Student: This target, a bacterial host attachment protein, has a methionine on a helix rich in lysines, close to a strand with both charged and oily side chains. How might a small helical binder fit there?

Target sequence: MKKAGIWIDSQKAWIYTLENSDEEFEQVISEVEDTRVGGGYGGATPYGPQVANPDDKIMNRRDHQFNRFFENVSNKLKGTNEVLIEGPAEAKIGLMKFIKELSALRDVQLEMRTADKLTENQFRAEVKDYFDKK

Starting binder, 83 residues: DFFKLIIILDEDVHNALYKGDHDGFKNFLEKLKKSADITKEIKDQIDKVIDSYDDYIKNGGGKIYRDKLEKAANRLIVLLIRQ

Here is the predicted structure of the unmutated complex.
């Protein structure tokens, strides 16, 4: 059976695929813009008179960029029976939502874990250990 | 908007498990449980998370109780996403 582990944040996803004795590592780079706007105010400051007009345009573009990112990741999961999704923040939840809505991946078993930043080697080891203990 | 609540829950779980910040976690779960729009399955899973949290606190943390809480909380998140 084909199994995959994914580590994902807003900047990149690592995909480590296991099938029998075969192993494959892939990276998908996110084009999602890094906004650096704190407090989640979508381009309006809590203290300013500013309306969110420029930041509405940025948010719409970021949503499109997230959807493309998640689509690119999901395309790597074709034929996969079980997927572990890890990440430090909300990107893992967004990817799970995206995958749930795909008919092609409707039967994939999804599991989730919180994971801080890892090296590539640490990620590969974690995924292998996770599926070996199942 | 519903996914914002799921993101908040995920952050609260992470803070409780790895940063020792427990303030408001149980209160958030109790408020979520009172929502009119969640299923009985989700309400039951919230109870399991609360019970696992109480056990975690009662036993002073510890890996076994942290792992049980994490599994229960992650299962709740999966159920909420499926709703």
């Amino acid at each position: 059976m084909k199994k995959a582990g994914i580590w994902i944040d807003s900047q990149k996803a690592w995909i480590y695929t296991l099938e029998n004795s075969d192993e494959e590592f892939e990276q998908v780079i996110s084009e999602v813009e890094d906004t650096r706007v704190g407090g989640g105010y979508g381009g309006a400051t809590p203290y300013g008179p500013q309306v969110a007009n420029p930041d509405d345009k940025i948010m719409n573009r970021r949503d499109h960029q997230f959807n493309r990112f998640f689509e690119n990741v999901s395309n790597k999961l074709k034929g996969t029976n079980e997927v572990l999704i890890e990440g430090p923040a909300e990107a893992k939840i967004g990817l799970m939502k995206f995958i749930k809505e795909l008919s092609a991946l409707r039967d994939v078993q999804l599991e989730m874990r919180t994971a801080d930043k890892l090296t590539e080697n640490q990620f590969r080891a974690e995924v292998k250990d996770y599926f070996d203990k199942k | 908007d519903f996914f914002k609540l799921i993101i908040i829950l995920d952050e609260d779980v992470h803070n409780a498990l790895y940063k020792g910040d427990h303030d408001g976690f149980k209160n958030f779960l109790e408020k979520l449980k009172k929502s009119a729009d969640i299923t009985k399955e989700i309400k039951d899973q919230i109870d399991k998370v609360i019970d696992s949290y109480d056990d975690y606190i009662k036993n002073g943390g510890g890996k076994i109780y942290r792992d049980k809480l994490e599994k229960a909380a992650n299962r709740l998140i999966v159920l909420l996403i499926r709703q």

Tutor: The starting design has no reliably predicted placement. Each candidate carries one or more swaps and is compared with the incumbent, the best design so far. All structures and binding effects here are inferred by computation, not observed.

Student: Briefly, what do Glu11Arg and Asn74Phe do to predicted binding?

Tutor: They impair it. Binder position 11 is on helix 1 and position 74 on helix 4, but neither design docks convincingly, so contacts cannot explain the loss.

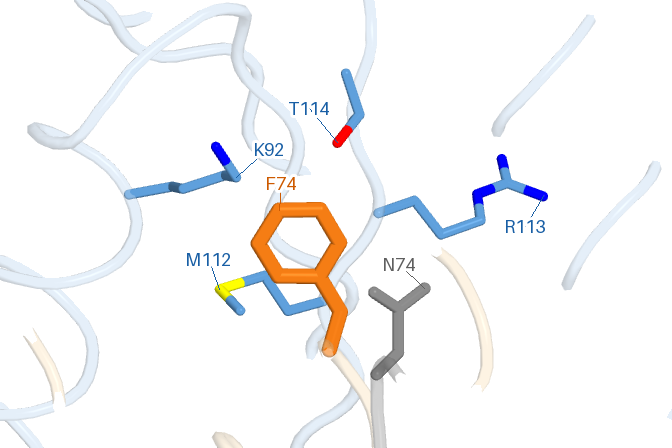
Asn74Phe near target Lys92, Met112, Arg113 and Thr114, with the old side chain gray, the new one orange and target residues blue in all close-ups. These views use one predicted model apiece and draw its polar contacts as dashes; the text goes by what most predictions agree on, which may be fewer bonds.

Student: Would Val13Leu with Asn74Phe strengthen the modelled grip?

Tutor: Yes, greatly, and this becomes the incumbent. A definite pose appears, with Leu13 on helix 1 against target Thr114, and Phe74 against target Met96, Leu110, Glu111 and Met112. A broad nonpolar ring suits that largely oily patch, although the previous candidate shows that Phe74 is no guarantee.

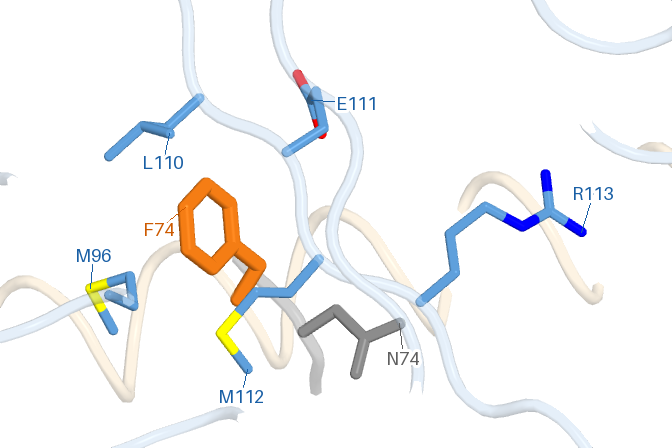
Asn74Phe beside target Met96, Leu110, Glu111, Met112 and Arg113.

Student: Say whether Phe3Tyr with Tyr18Ile raises predicted binding.

Tutor: It doesn't; it lowers it sharply. In the incumbent's helix 1, Phe3 lies against target Ile93, Gly94 and Lys97, while Tyr18 covers target Thr114, Ala115 and Asp116. The candidate has no dependable pose, and either the added hydroxyl or the lost ring could be responsible.

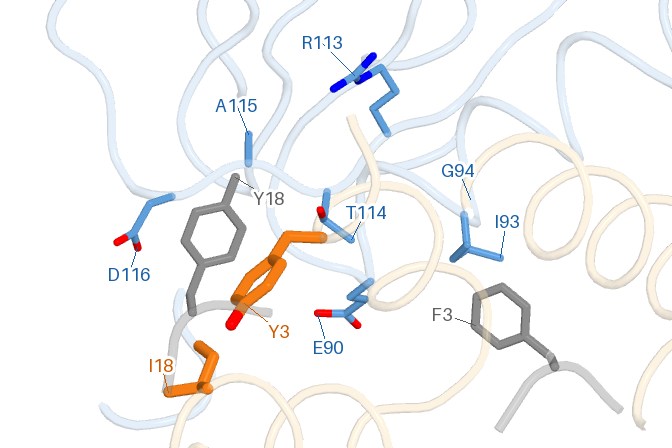
Phe3Tyr and Tyr18Ile laid onto the earlier pose, near target Ile93, Gly94, Thr114, Ala115 and Asp116.

Student: With Phe3Trp and Val78Glu, is predicted binding stronger or weaker?

Tutor: Stronger, and both swaps carry forward. Trp3 keeps only target Ile93 among the old ring's partners. On helix 4, Glu78 retains valine's contact with target Lys100 and also reaches Met96. An acid near a lysine is plausible chemistry, as is a large ring on isoleucine, but the credit cannot be divided.

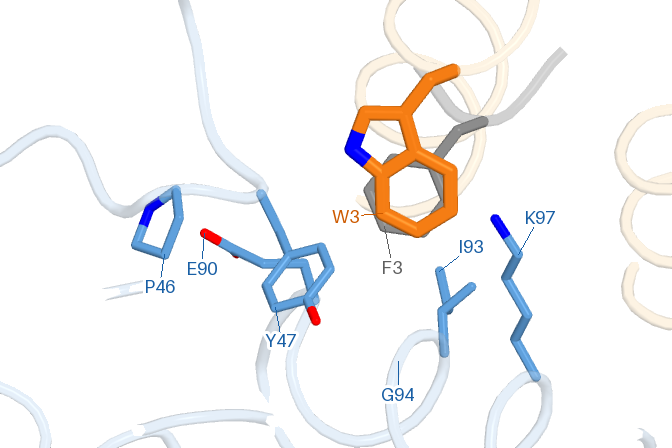
Phe3Trp near target Glu90, Ile93, Gly94 and Lys97.

Student: Do Ile7Val and Ile81Asn impair computed binding?

Tutor: Yes, they do. The shorter Val7 on helix 1 only grazes target Glu90, where isoleucine rested firmly. On helix 4, Asn81 meets target Lys97, replacing light contacts with Ile93, Met96 and Lys97, and binder Glu78 leaves Met96. Thinner nonpolar coverage may be the cost.

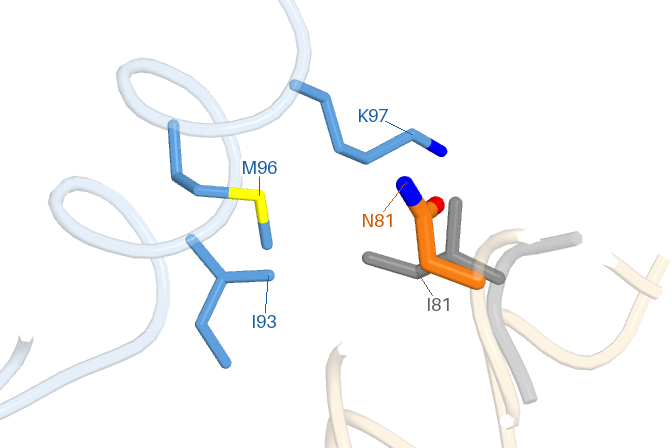
Ile81Asn near target Ile93, Met96 and Lys97.

Student: Briefly, what does Glu70Asn do to predicted binding?

Tutor: It improves it, giving a new incumbent. This helix 4 residue stays against target Arg113 but gives up its hydrogen bonds to Thr114. The pose shifts, and binder Trp3, Ile7 and Leu13 gain contact with target Met96, Ile93 and Thr114, respectively. I infer that the shorter, neutral side chain lets helix 1 settle better, outweighing the lost bonds.

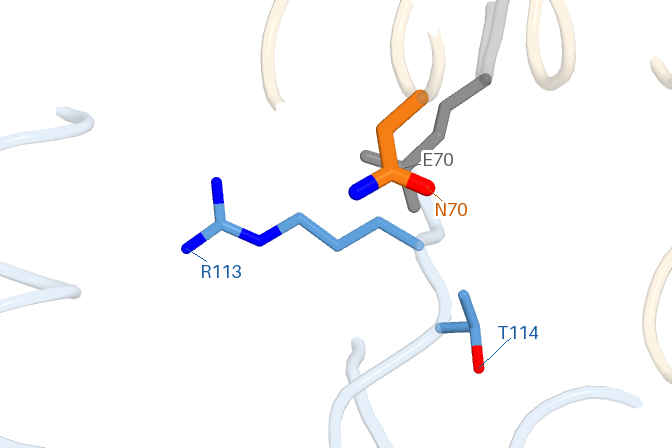
Glu70Asn beside target Arg113 and Thr114.

Student: Would Ile6Met with Ile7Val tighten the modelled grip?

Tutor: No, it weakens it greatly. Met6 on helix 1 still meets target Ile93, as isoleucine does, but Val7 only brushes Glu90 and Ile93. Binder Trp3 leaves target Met96, and binder His14 loses its hydrogen bond to target Thr114. The helix seems to sit differently, through either swap or both.

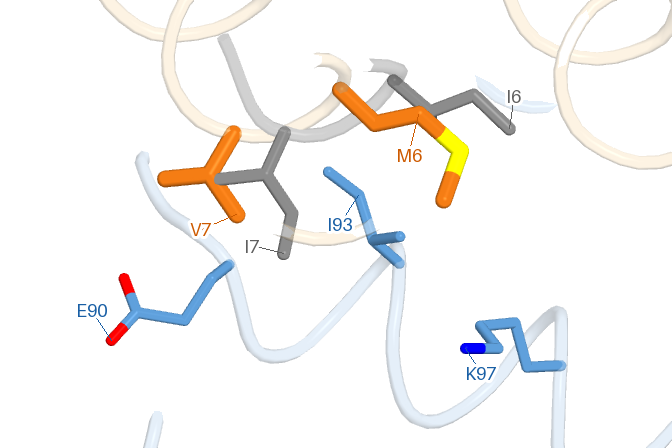
Ile6Met and Ile7Val near target Glu90, Ile93 and Lys97.

Student: Say whether Lys71Met raises predicted binding.

Tutor: It doesn't; binding falls steeply. Lys71 on helix 4 forms a salt bridge with target Glu111. Methionine has similar reach but no charge, and hardly touches that glutamate. Binder Ile7 and His14 lose contacts too, so the charge pair probably helps position the whole binder.

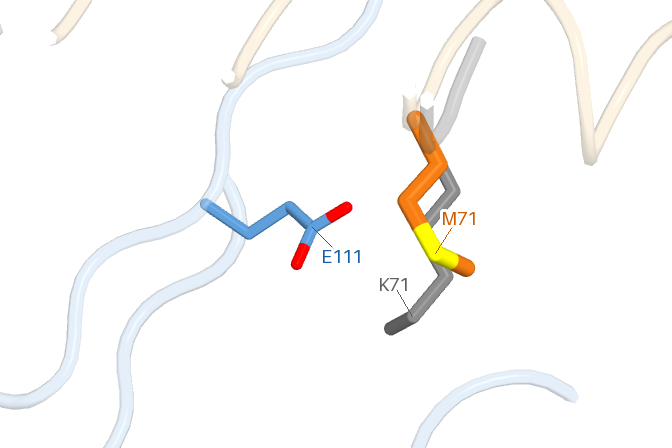
Lys71Met beside target Glu111.

Student: For Leu13Tyr with Phe74Ile, is modelled binding stronger or weaker?

Tutor: Much weaker. Tyr13 keeps leucine's contact with target Thr114, but Ile74 holds only Met112, letting go of Met96, Leu110 and Glu111. The pose moves, breaking the salt bridge between binder Lys63 and target Asp129. Isoleucine may be too small for the patch, though the bulkier Tyr13 could contribute.

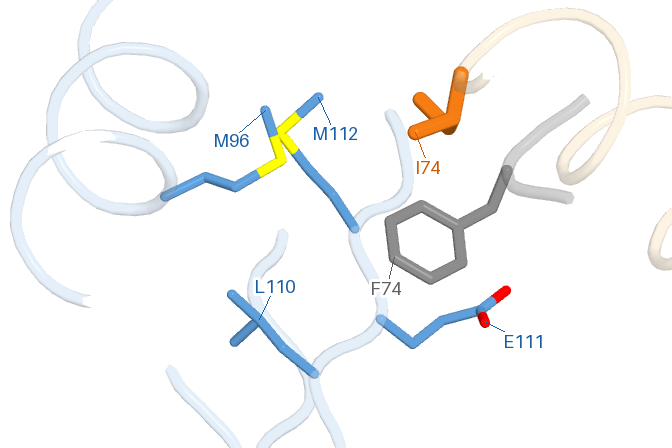
Phe74Ile near target Met96, Leu110, Glu111 and Met112.

Student: Do Ile7Val and Asn15Ala impair predicted binding?

Tutor: No, it is left about intact, and the incumbent stays. Val7 maintains the contacts with target Glu90 and Ile93, while position 15 on helix 1 has no lasting partner either way. Binder His14 loses target Thr114 here too, so that loss need not be costly.

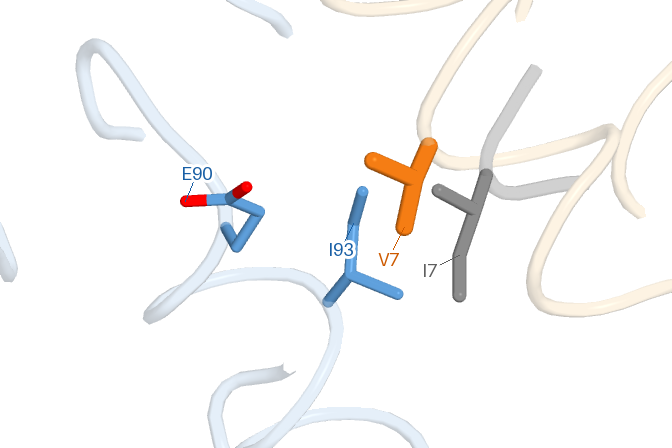
Ile7Val beside target Glu90 and Ile93.

Student: Briefly, how do Ile6Met and Tyr18Glu affect computed binding?

Tutor: They impair it severely. Met6 remains on target Ile93. Glu18 gives up tyrosine's cover of target Thr114 and Ala115 and puts a negative charge beside Asp116. Repulsion is plausible, but Ile6Met clouds the attribution. A new salt bridge from binder Glu78 to target Lys100 does not rescue the candidate.

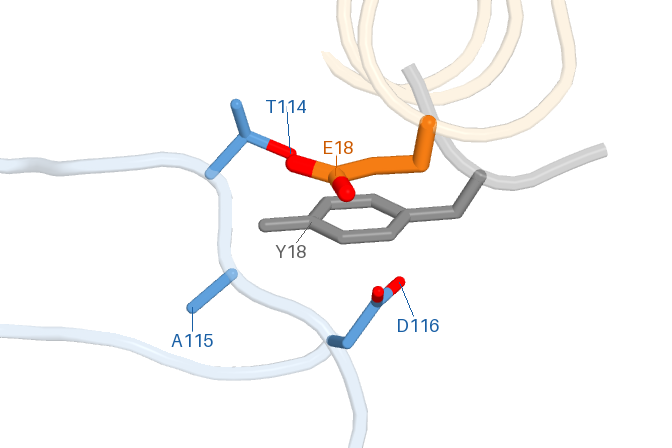
Tyr18Glu near target Thr114, Ala115 and Asp116.

Student: Would Tyr18Lys with Phe74Lys strengthen the predicted grip?

Tutor: No, it weakens it drastically, and no trustworthy pose remains. Lysine might complement target Asp116 or Glu111, but both binder rings are gone, and charge is probably a poor substitute over the oily Met96, Leu110 and Met112.

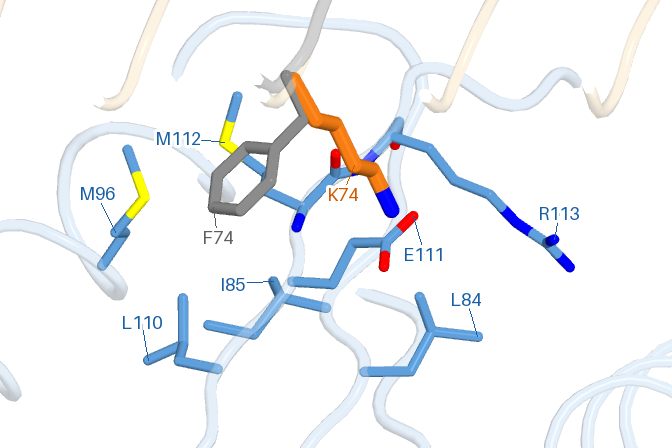
Phe74Lys laid onto the earlier pose, near target Met96, Leu110, Glu111 and Met112.

Student: Say whether Asp12His with Ile81Asn raises modelled binding.

Tutor: It doesn't; binding is roughly flat, so neither is kept. Position 12 on helix 1 has no steady target contact before or after. Asn81 only skims target Lys100, which isoleucine leans on, and binder Phe74 loses target Met96. Those particular contacts seem to have some slack.

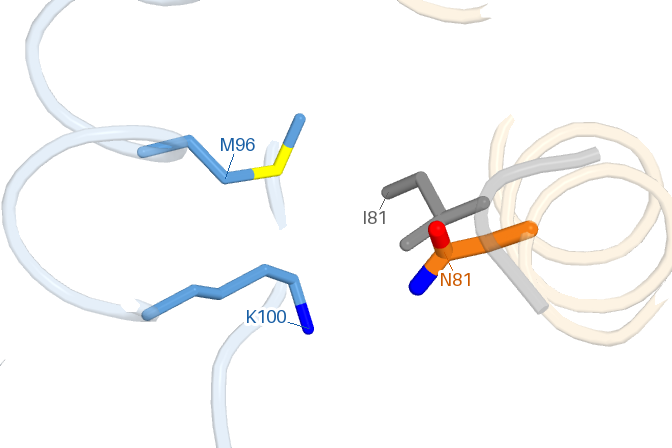
Ile81Asn near target Met96 and Lys100.

Student: With Ile6Met and Lys71Arg, is predicted binding stronger or weaker?

Tutor: Far weaker. Arg71 preserves the salt bridge to target Glu111, whereas Met6 has only a faint touch on target Ile93, and binder Ile81 leaves target Lys100. Suspicion falls on the methionine, though this pairing cannot clear arginine.

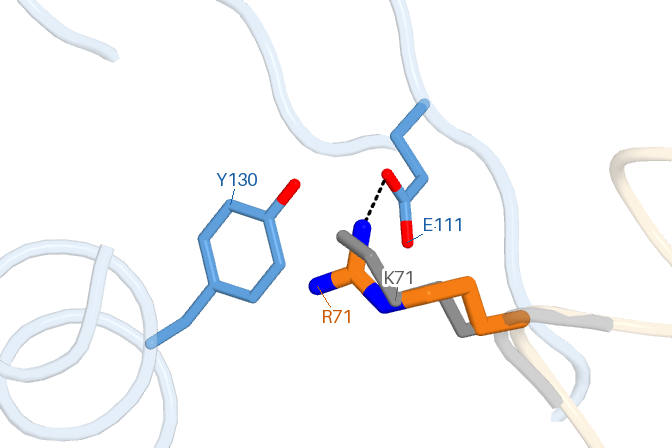
Lys71Arg near target Glu111 and Tyr130.

Student: Does Ile6Met alone impair predicted binding?

Tutor: Yes, heavily. Met6 still reaches target Ile93, but binder Trp3 loses target Met96, Ile7 loses Ile93, and His14 loses its bond to Thr114. Isoleucine's compact, branched shape may seat helix 1 in a way that flexible methionine cannot. This swap could account for the large drops in the earlier candidates that contain it.

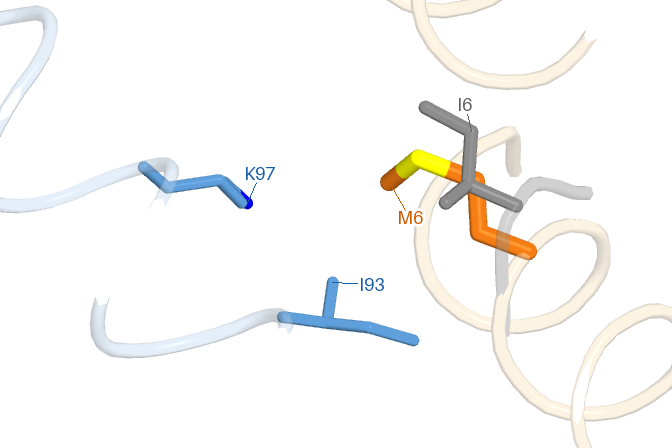
Ile6Met near target Ile93 and Lys97.

Student: Briefly, what do Leu13Ile and Phe74Tyr do to modelled binding?

Tutor: They impair it. Ile13 has a lighter touch on target Thr114 than leucine. Tyr74 keeps target Met112 but trades Met96, Leu110 and Glu111 for Lys92, Arg113 and Thr114. Its hydroxyl may steer the ring toward more polar neighbors, although neither swap is isolated.

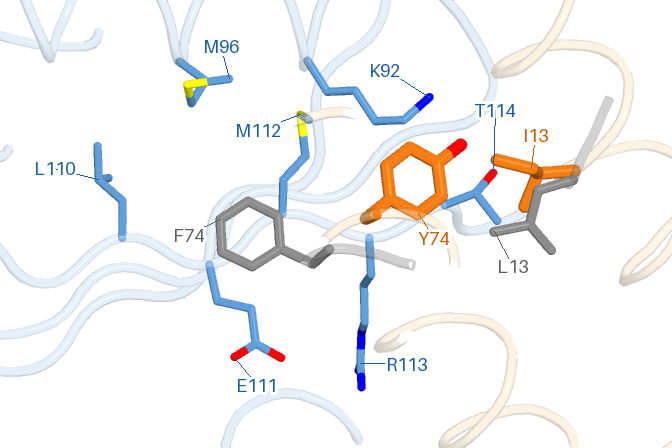
Phe74Tyr and Leu13Ile near target Lys92, Met96 and Leu110 through Thr114.

Student: Would Ile6Leu with Ile7Val strengthen the computed grip?

Tutor: No, it weakens it greatly. Leu6 stays on target Ile93, but Val7 retains only Glu90, and binder Trp3 and His14 lose target Met96 and Thr114, respectively. Since Val7 is tolerated alongside Ala15, leucine is the likelier cause. It is as large and oily as isoleucine, which points to shape.

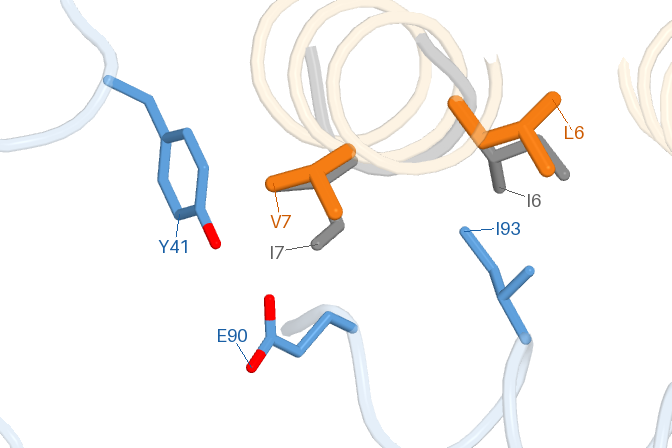
Ile6Leu and Ile7Val near target Tyr41, Glu90 and Ile93, with the old binder laid onto the new pose.

Student: Say whether Asp67Tyr with Phe74Leu raises predicted binding.

Tutor: It doesn't; it lowers it substantially. Tyr67 on helix 4 removes a negative charge near target Asp129 and rests on Arg113, which looks helpful. However, Leu74 holds only target Glu111 and Met112, losing Met96 and Leu110, and binder Lys71 loses its salt bridge. The missing ring is a likely cause, but Tyr67 may share the blame.

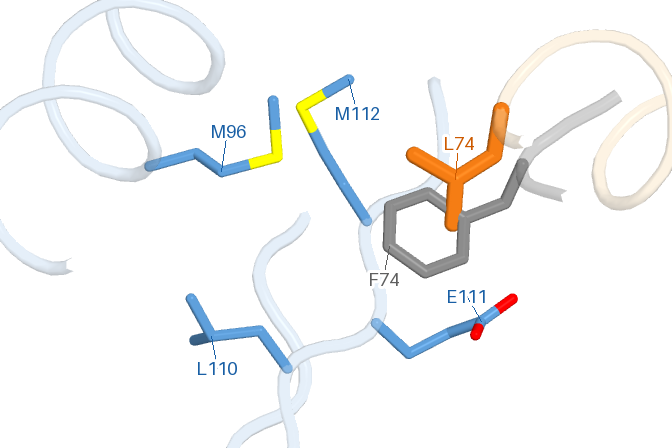
Phe74Leu near target Met96, Leu110, Glu111 and Met112.

Student: For Ile7Val with Gly62Ala, is modelled binding stronger or weaker?

Tutor: Neither; it is about equal, and the incumbent stands. Val7 again keeps target Glu90 and Ile93, while position 62, in a binder loop, makes no persistent target contact with either side chain.

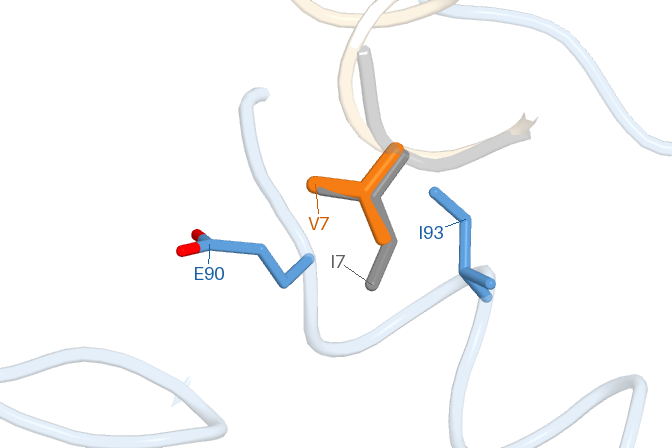
Ile7Val next to target Glu90 and Ile93.

Student: Which design comes out best overall?

Tutor: The one carrying Phe3Trp, Val13Leu, Glu70Asn, Asn74Phe and Val78Glu. It has a confidently modelled interface and is predicted to bind far better than the start.

Final sequence: DFWKLIIILDEDLHNALYKGDHDGFKNFLEKLKKSADITKEIKDQIDKVIDSYDDYIKNGGGKIYRDKLNKAAFRLIELLIRQ

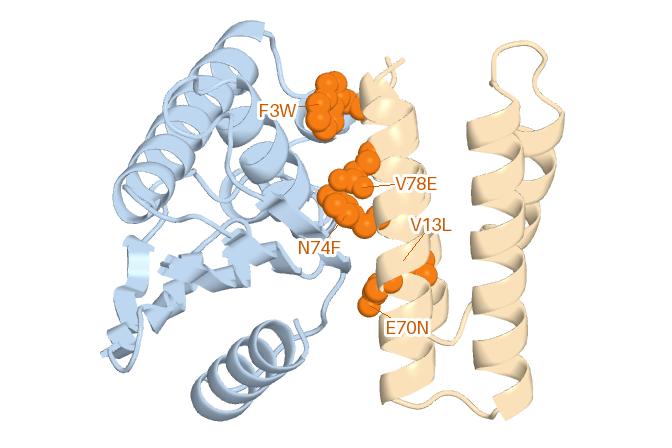
The final complex, with the target pale blue, the binder pale orange and side chains that differ from the start as orange spheres.

Student: So what does this target want from a binder?

Tutor: The predictions favor nonpolar coverage from two helices, supported by salt bridges. On binder helix 1, Trp3, Ile6 and Ile7 gather around target Ile93, with Trp3 also reaching Met96 and Lys97. Position 6 favors isoleucine specifically, whereas position 7 can accept valine. Farther along, Leu13, His14 and the aromatic Tyr18 cover the target's stretch from Thr114 to Asp116.

On helix 4, they favor phenylalanine at 74 across target Met96, Leu110 and Met112, a positive charge at 71 facing Glu111, and neutral asparagine rather than glutamate at 70. Binder Lys63 and Asp10 add salt bridges to target Asp129 and Lys92, though neither is tested directly. Glu78 arrives with Trp3 and has no steady contact in the final model, so its own value is uncertain.

The clearest things to avoid, by these predictions, are methionine at 6 and losing the charge at 71. Leucine at 6 and replacements for Tyr18 or Phe74 also fare poorly, though always alongside another swap.